The target is a bacteriocin immunity protein from Lactobacillales.

Target sequence: MSRSEKAKAMMDQISRAYGDREVKRYPEVQKLLLENAQLLEKTEDCGLVATKICKGLALFALAHQPDFPKALGELHNQLKKEATKYDATALATILLPMWF

Starting nanobody, numbered sequentially along its chain: EVQLLESGGGLVQPGGSLRLSCAASGFIGDEEFMSWVRQAPGKGPEWVSGIYWDADLTQYARSVKGRFTISRDNSKNTLYLQMNSLRAEDTAVYYCARGRVEFPPGYVIWRIVYRGQGTLVTVSS

Backbone model:
């Protein structure tokens, strides 16, 4: 895919999450998505935009368990291949229950 | 290898303040976030607050938002938690932790890469 085709596809992914009924309940996330959609349009820098969105969504998810909208988890997973990789091996897994 | 050492815990009255510190030795990657986690007696771990090391992105659990402030000092490789307006329910062992979040279908998983030994905070009259 070309840089422009990747940016267009990513814009579509962000826009779908932005319009999601449950995501609309969270102005903080709406702002995160809108600001990064604008950055993507200006720069076509998919790596930077994906990184910023994925980091914001990860912290947001921890703060809003168990009420985290499914569409944001889907967006995170769609974008993660363009985001900066991590290289740590987990020493422990805490299953933070959306059902605790 | 990263080592984490928490300090600053103690006994404090309701309404009081404490500042926790977490000294990190070693390198913390910019793709992971640091968190404060607490565990009250007989309870499971509760995520309190997190910050990305390379960016000024912070978040707080609803139970502490507005009362606690997470921060860091890159020159000292140190993470802080300023705890104000403390309540009895804040009594716990507090850990600093490094980790990442994953989103399998229907779940949010927080994977802890490293954590310290913890520091005890007791809020009691």
């Amino acid at each position: 895919m070309s840089r422009s085709e990747k940016a267009k596809a990513m814009m579509d992914q962000i826009s779908r999450a932005y319009g999601d009924r449950e995501v609309k309940r969270y102005p903080e996330v709406q702002k995160l998505l809108l600001e990064n959609a604008q950055l993507l349009e200006k720069t076509e820098d998919c790596g930077l935009v994906a990184t910023k969105i994925c980091k914001g969504l990860a912290l947001f998810a921890l703060a809003h368990q168990p009420d985290f909208p499914k569409a944001l988890g889907e967006l995170h997973n769609q974008l993660k291949k363009e985001a900066t990789k991590y290289d740590a091996t987990a020493l422990a897994t805490i299953l933070l229950p959306m059902w605790f | 290898e990263v080592q984490l050492l928490e300090s600053g815990g103690g006994l404090v009255q309701p309404g009081g303040s404490l500042r926790l510190s977490c000294a990190a030795s070693g390198f913390i990657g910019d793709e992971e976030f640091m968190s404060w986690v607490r565990q009250a007696p007989g309870k499971g771990p509760e995520w309190v607050s997190g910050i990305y090391w390379d960016a000024d992105l912070t978040q707080y659990a609803r139970s502490v938002k507005g009362r606690f402030t997470i921060s860091r000092d890159n020159s000292k490789n140190t993470l802080y938690l300023q705890m104000n307006s403390l309540r009895a329910e804040d009594t716990a062992v507090y850990y600093c932790a490094r980790g990442r979040v994953e989103f399998p279908p229907g779940y949010v998983i927080w994977r802890i890469v490293y954590r310290g030994q913890g520091t005890l905070v007791t809020v009691s009259s």

All structures and binding outcomes here are computed by a model, and none has been measured.

Round 1. Binder Y52, in CDR2, rests against target K55 and L59. What does Y52L do?

Result: Predicted binding is about the same, so the starting sequence remains the working design. In a shifted pose, leucine touches only K55. Binder L57 takes up target L59, and binder D54 moves its salt bridge from target K55 to K52, which may compensate.

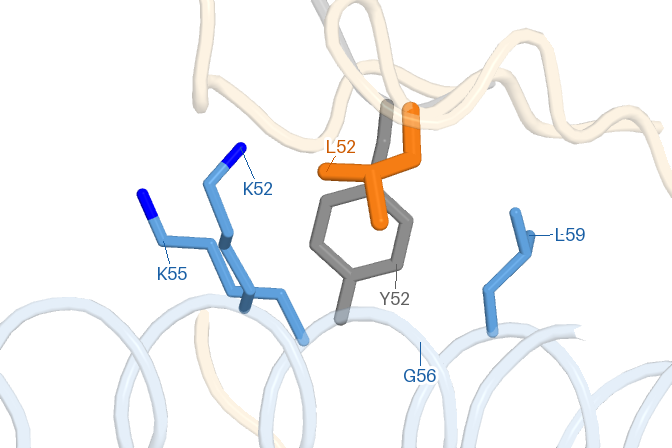
Y52L near target K52, K55 and L59, with the old side chain gray, the new one orange and target residues blue. Dashes in these pictures mark polar contacts in a single prediction; the text follows the consensus of the predictions, so the two can differ.

Round 2. Binder Y52 meets target K55 and L59, while in CDR3, V101 lies against target A58 and L62 and G106 grazes target M98. How do Y52F, V101E and G106Y fare together?

Result: Predicted binding is far weaker, and the model cannot place the binder reliably. A charge against nonpolar A58 and L62 is a plausible cause, but this round does not separate the mutations.

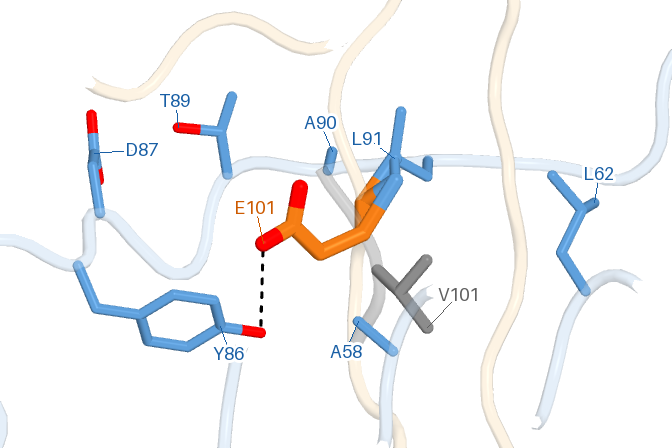
V101E with target A58, L62, Y86 and D87.

Round 3. Binder Q59, in CDR2, hydrogen-bonds to target E28 and touches target L59, F60 and A63. What follows from Q59V?

Result: The variant is less likely to bind, by the model, and its position is uncertain. Valine is shorter and has no amide, so it probably gives up the hydrogen bond and some packing.

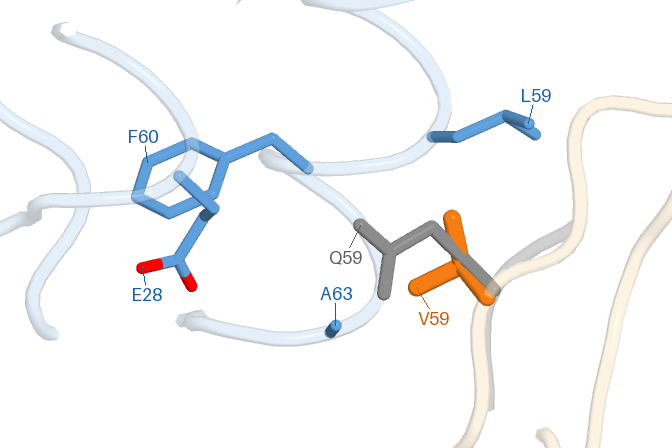
Q59V with target E28, L59, F60 and A63.

Round 4. Binder V108, in CDR3, sits against target A61 and F68. What is the effect of V108E?

Result: Predicted binding weakens, and no dependable arrangement emerges. A methyl group and an aromatic ring probably offer a carboxylate too little in exchange for the water it would shed.

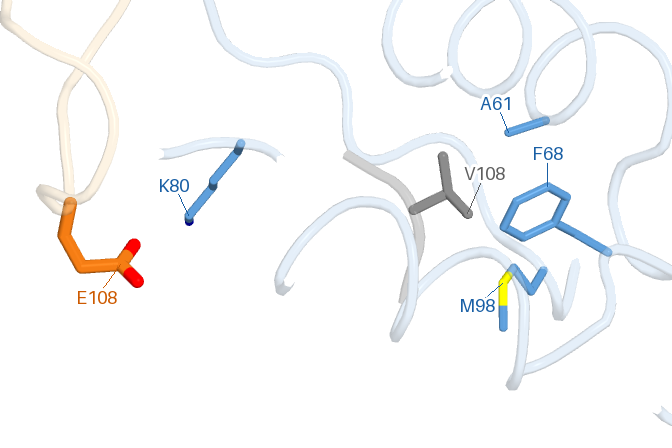
V108E with target A61, F68, K80 and M98.

Round 5. Binder Y52 touches target K55 and L59. In CDR3, R100 hydrogen-bonds to the backbone of target A88, and F103 nestles among target A61, F68, G73 and H76, its backbone bonding to N77. What happens with Y52E, R100L and F103S?

Result: By the model, this variant is far less likely to bind, and it has no trustworthy pose. Removing two aromatic rings probably costs much nonpolar packing, though no single mutation can be blamed.

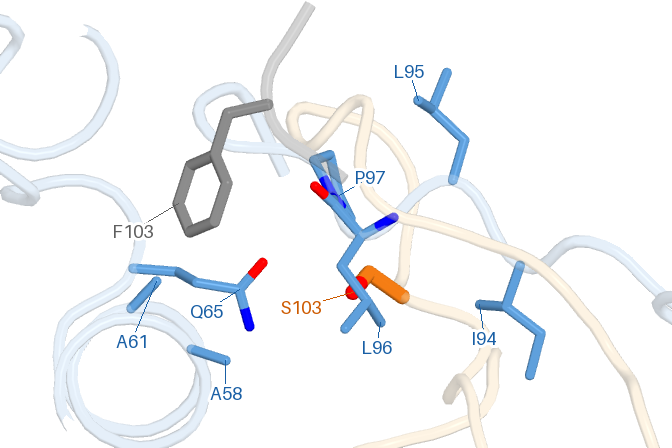
F103S with target A58, A61, Q65 and L95.

Round 6. Binder V101, in CDR3, contacts target A58 and L62. How does V101Y compare with the working design?

Result: Predicted binding is weaker, and the new contacts cannot be read with confidence. Tyrosine may be too bulky for the space that valine occupies against the target helix.

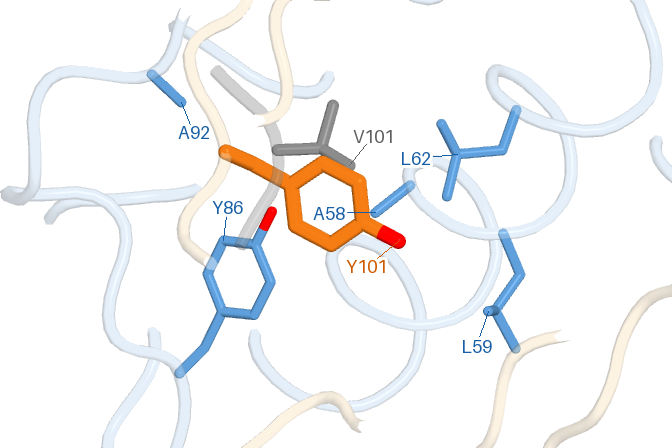
V101Y with target A58, L59, L62 and Y86.

Round 7. Binder Y114, at the end of CDR3, leans on target L91. What does Y114W change?

Result: The variant is about as likely to bind, by the model, and is not kept. The pose moves and tryptophan finds no lasting partner, suggesting that the L91 contact contributes little.

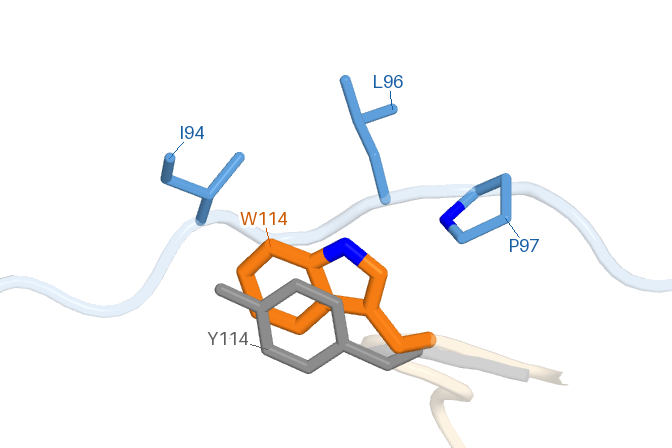
Y114W with target I94, L96 and P97.

Round 8. Binder V101 offers a small branched side chain to target A58 and L62. What comes of V101K?

Result: Predicted binding is far weaker, with no reliable placement of the binder. Alongside tyrosine and the combination containing glutamate, this suggests that the site favors a compact, uncharged side chain.

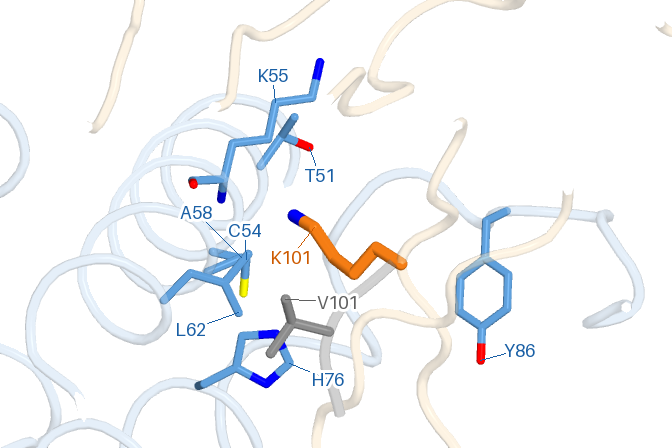
V101K with target K55, A58, L62 and Y86.

Round 9. Binder Y107, in CDR3, lies against target W99. How does the model respond to Y107I?

Result: Predicted binding is essentially unchanged, and the working design stays. Isoleucine makes no consistent target contact, so the pairing of the two rings appears dispensable.

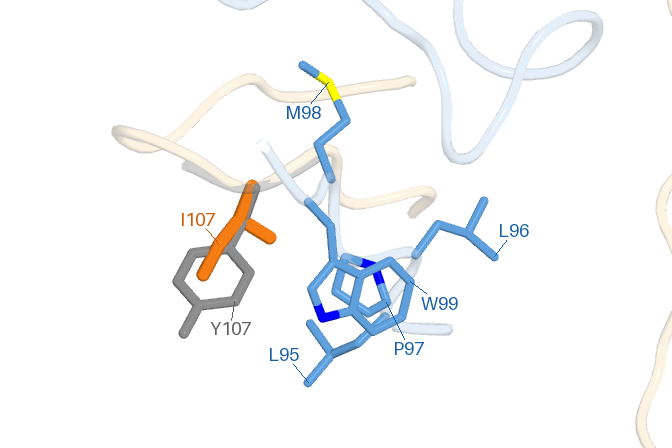
Y107I with target L95 through W99.

Round 10. Binder D30, in CDR1, hydrogen-bonds through its backbone to target K55. What does D30H do?

Result: The modelled likelihood of binding holds roughly level, and the mutation is not adopted. The binder shifts and histidine settles against target D87, perhaps trading one contact for another of similar worth.

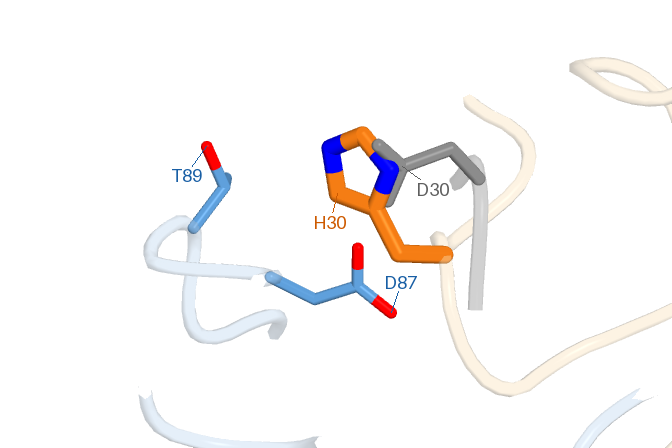
D30H with target D87 and T89.

Round 11. Binder R100 donates a hydrogen bond to the backbone of target A88. What happens when R100G removes the side chain?

Result: Predicted binding stays about the same, so the working design is still the starting sequence. Glycine has no stable target contact, but the pose adjusts and binder I112 and R115 meet target W99, possibly offsetting the loss.

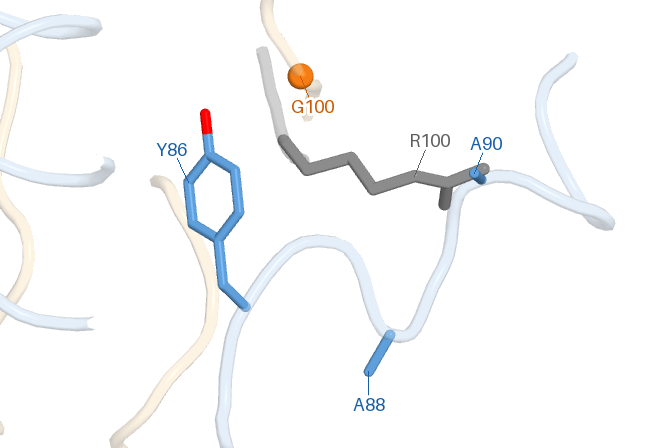
R100G with target Y86, A88 and A90.

Round 12. Binder F33, in CDR1, presses against target L59 and L62. How does F33L fare?

Result: The variant is more likely to bind, by the model, and becomes the working design. Leucine retains only the L59 contact, so the contacts alone do not explain the gain. A smaller nonpolar side chain may fit more easily beside the helix.

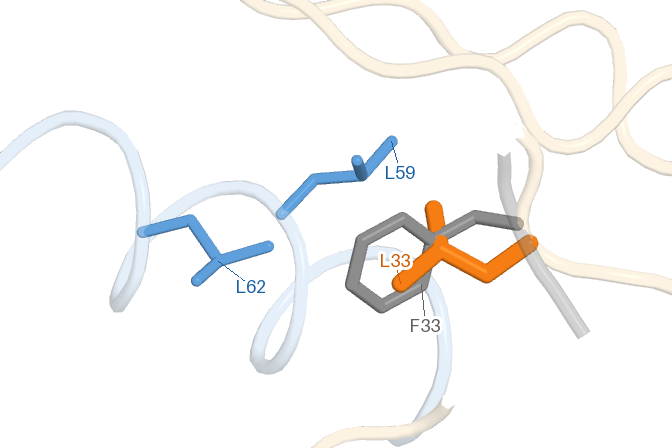
F33L with target L59 and L62.

Round 13. In the working design's CDR3, R98 and G99 have no lasting target contacts, and R100 rests on target A88. What do R98K, G99I and R100K do together?

Result: Predicted binding is stronger, and all three join F33L in the working design. In a shifted pose, I99 reaches target L62, neither new lysine holds a target contact, and binder K65 loses a salt bridge to target E28. Added nonpolar packing may explain the gain, but G99I is not tested alone.

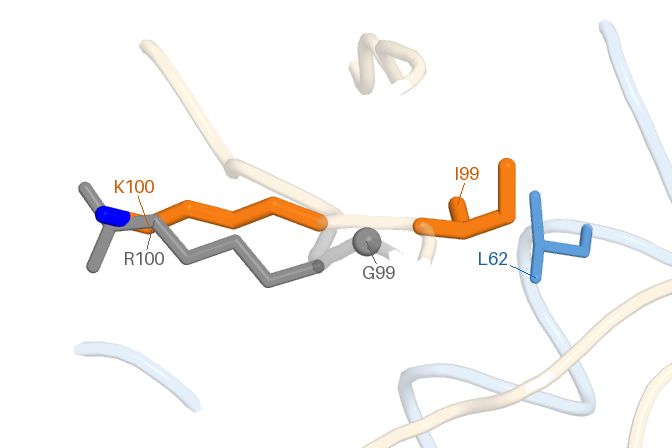
R100K and G99I with target L62.

Round 14. Binder K100 has no regular partner on the target. What is the effect of K100R, which returns this position to arginine?

Result: Binding is more likely, by the model, and the mutation is carried forward. Arginine only brushes target D87, T89 and A90. Elsewhere, binder D30 gains a salt bridge to target K85, while binder E31 packs against target K85 and Y86 and sheds a close like-charge pairing with D87. The benefit may be indirect and depend on the surrounding sequence, since glycine does about as well as arginine in round 11.

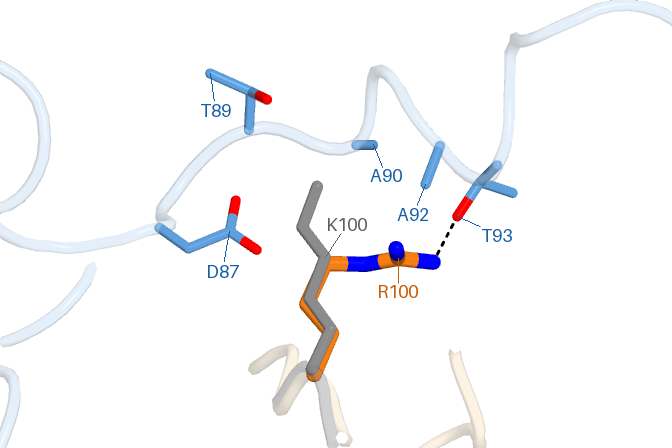
K100R with target D87, T89 and A90.

Round 15. Binder W110, in CDR3, lies against target L62. What follows from W110A?

Result: Predicted binding is far weaker. Alanine only skims target L62 and M98, and the pose changes. Binder V108 gains contact with target F68, but binder D30 loses its bonds to target K55 and K85, and binder E31 leaves K85. The large ring probably both covers L62 and helps orient the binder.

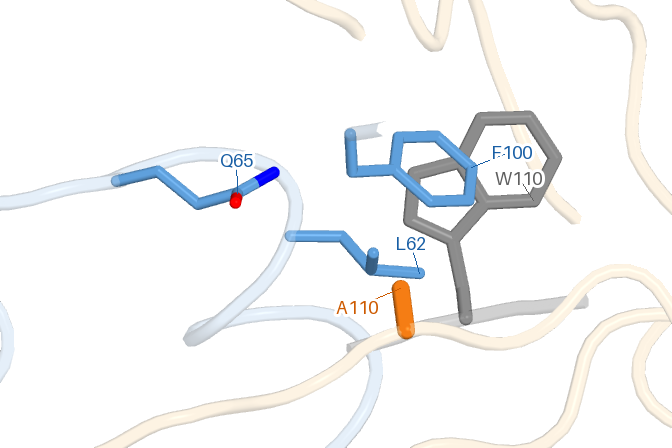
W110A with target L62, Q65 and F100.

Round 16. Binder G50, in CDR2, makes only glancing contact with target L59. What does G50F do?

Result: The model finds the variant less likely to bind. Phenylalanine packs against target L59 and L62, and binder V108 gains contacts with target Q65. However, binder Q59 swaps its hydrogen bond to target E28 for one to the L59 backbone, binder E31 loses its backbone bond to target D87, and binder Y52 leaves target Y86. The added bulk seems to disturb more than it contributes.

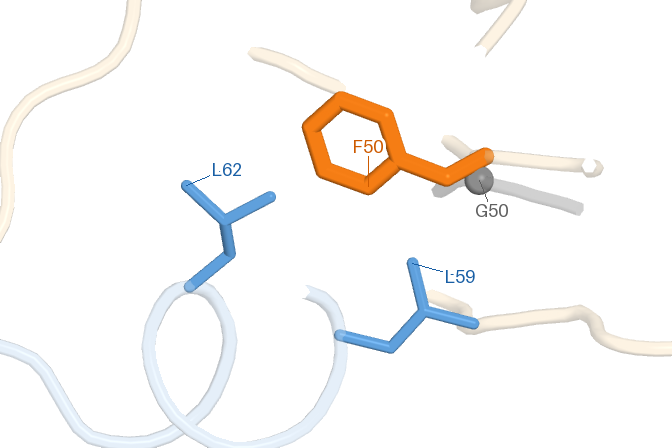
G50F with target L59 and L62.

Round 17. In CDR2, binder I51 grazes target L59 and binder L57 rests on target K55. Binder F103 sits among target A61, F68, G73 and H76, with a backbone bond to N77. How do I51T, L57T and F103H fare together?

Result: Predicted binding is far weaker, and the working design stands. Binder T51 still grazes target L59, T57 touches L59 instead of K55, and H103 keeps all its partners except A61. Binder W110 gains a hydrogen bond to target Q65. More polar side chains may suit these surfaces poorly even where contacts persist, though their separate effects are unknown.

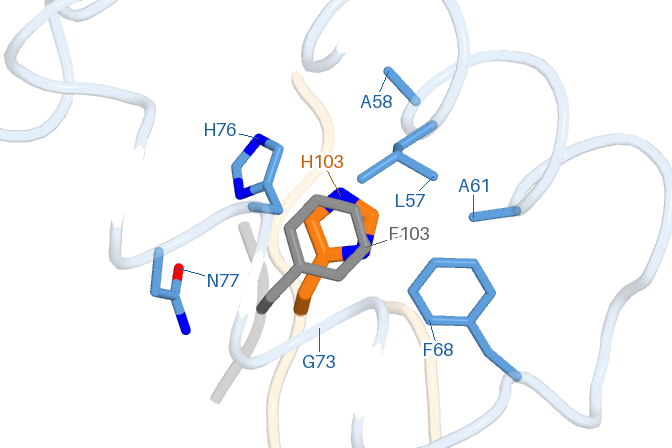
F103H with target A61, F68, G73, H76 and N77.

The best design overall is the working design from round 14, carrying F33L, R98K and G99I. By the model, it is far more likely to bind than the start, and its interface is predicted with confidence.

Final sequence: EVQLLESGGGLVQPGGSLRLSCAASGFIGDEELMSWVRQAPGKGPEWVSGIYWDADLTQYARSVKGRFTISRDNSKNTLYLQMNSLRAEDTAVYYCAKIRVEFPPGYVIWRIVYRGQGTLVTVSS

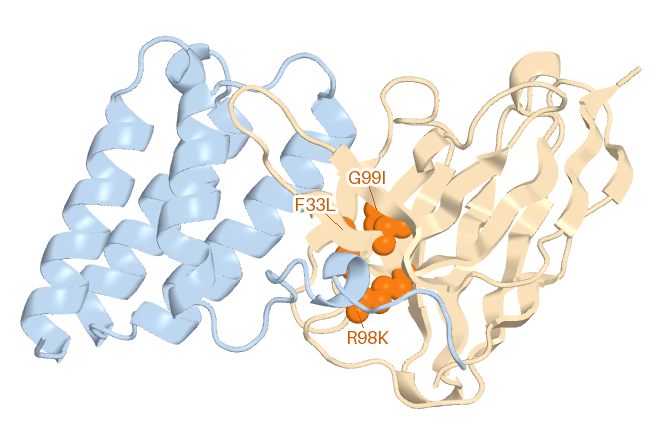
The final complex, with the target pale blue, the binder pale orange and side chains that differ from the start as orange spheres.

The predictions favor a binder that covers the target helix from A58 to A63 with nonpolar side chains of suitable size. On the binder, that means leucine over phenylalanine at 33, compact valines at 101 and 108, and a large tryptophan at 110, with I99 and framework W47 also meeting target L62. Binder F103 extends this surface toward target F68, G73 and H76, although the case for phenylalanine rests on its contacts and on combined mutations.

Polar contacts border this core. Binder Q59 hydrogen-bonds to target E28, and binder D30, D54 and K98 form salt bridges with target K85, K55 and D87, respectively, in the final model. Arginine is preferred to lysine at binder position 100 in this setting, while the single mutations tried at 30, 52, 107 and 114 make little difference to the starting design.

The predictions argue against lysine or tyrosine at binder position 101, glutamate at 108, a bulky ring at 50, and shortening Q59 or W110. They favor added packing only where it fits without unsettling too much of the surrounding interface.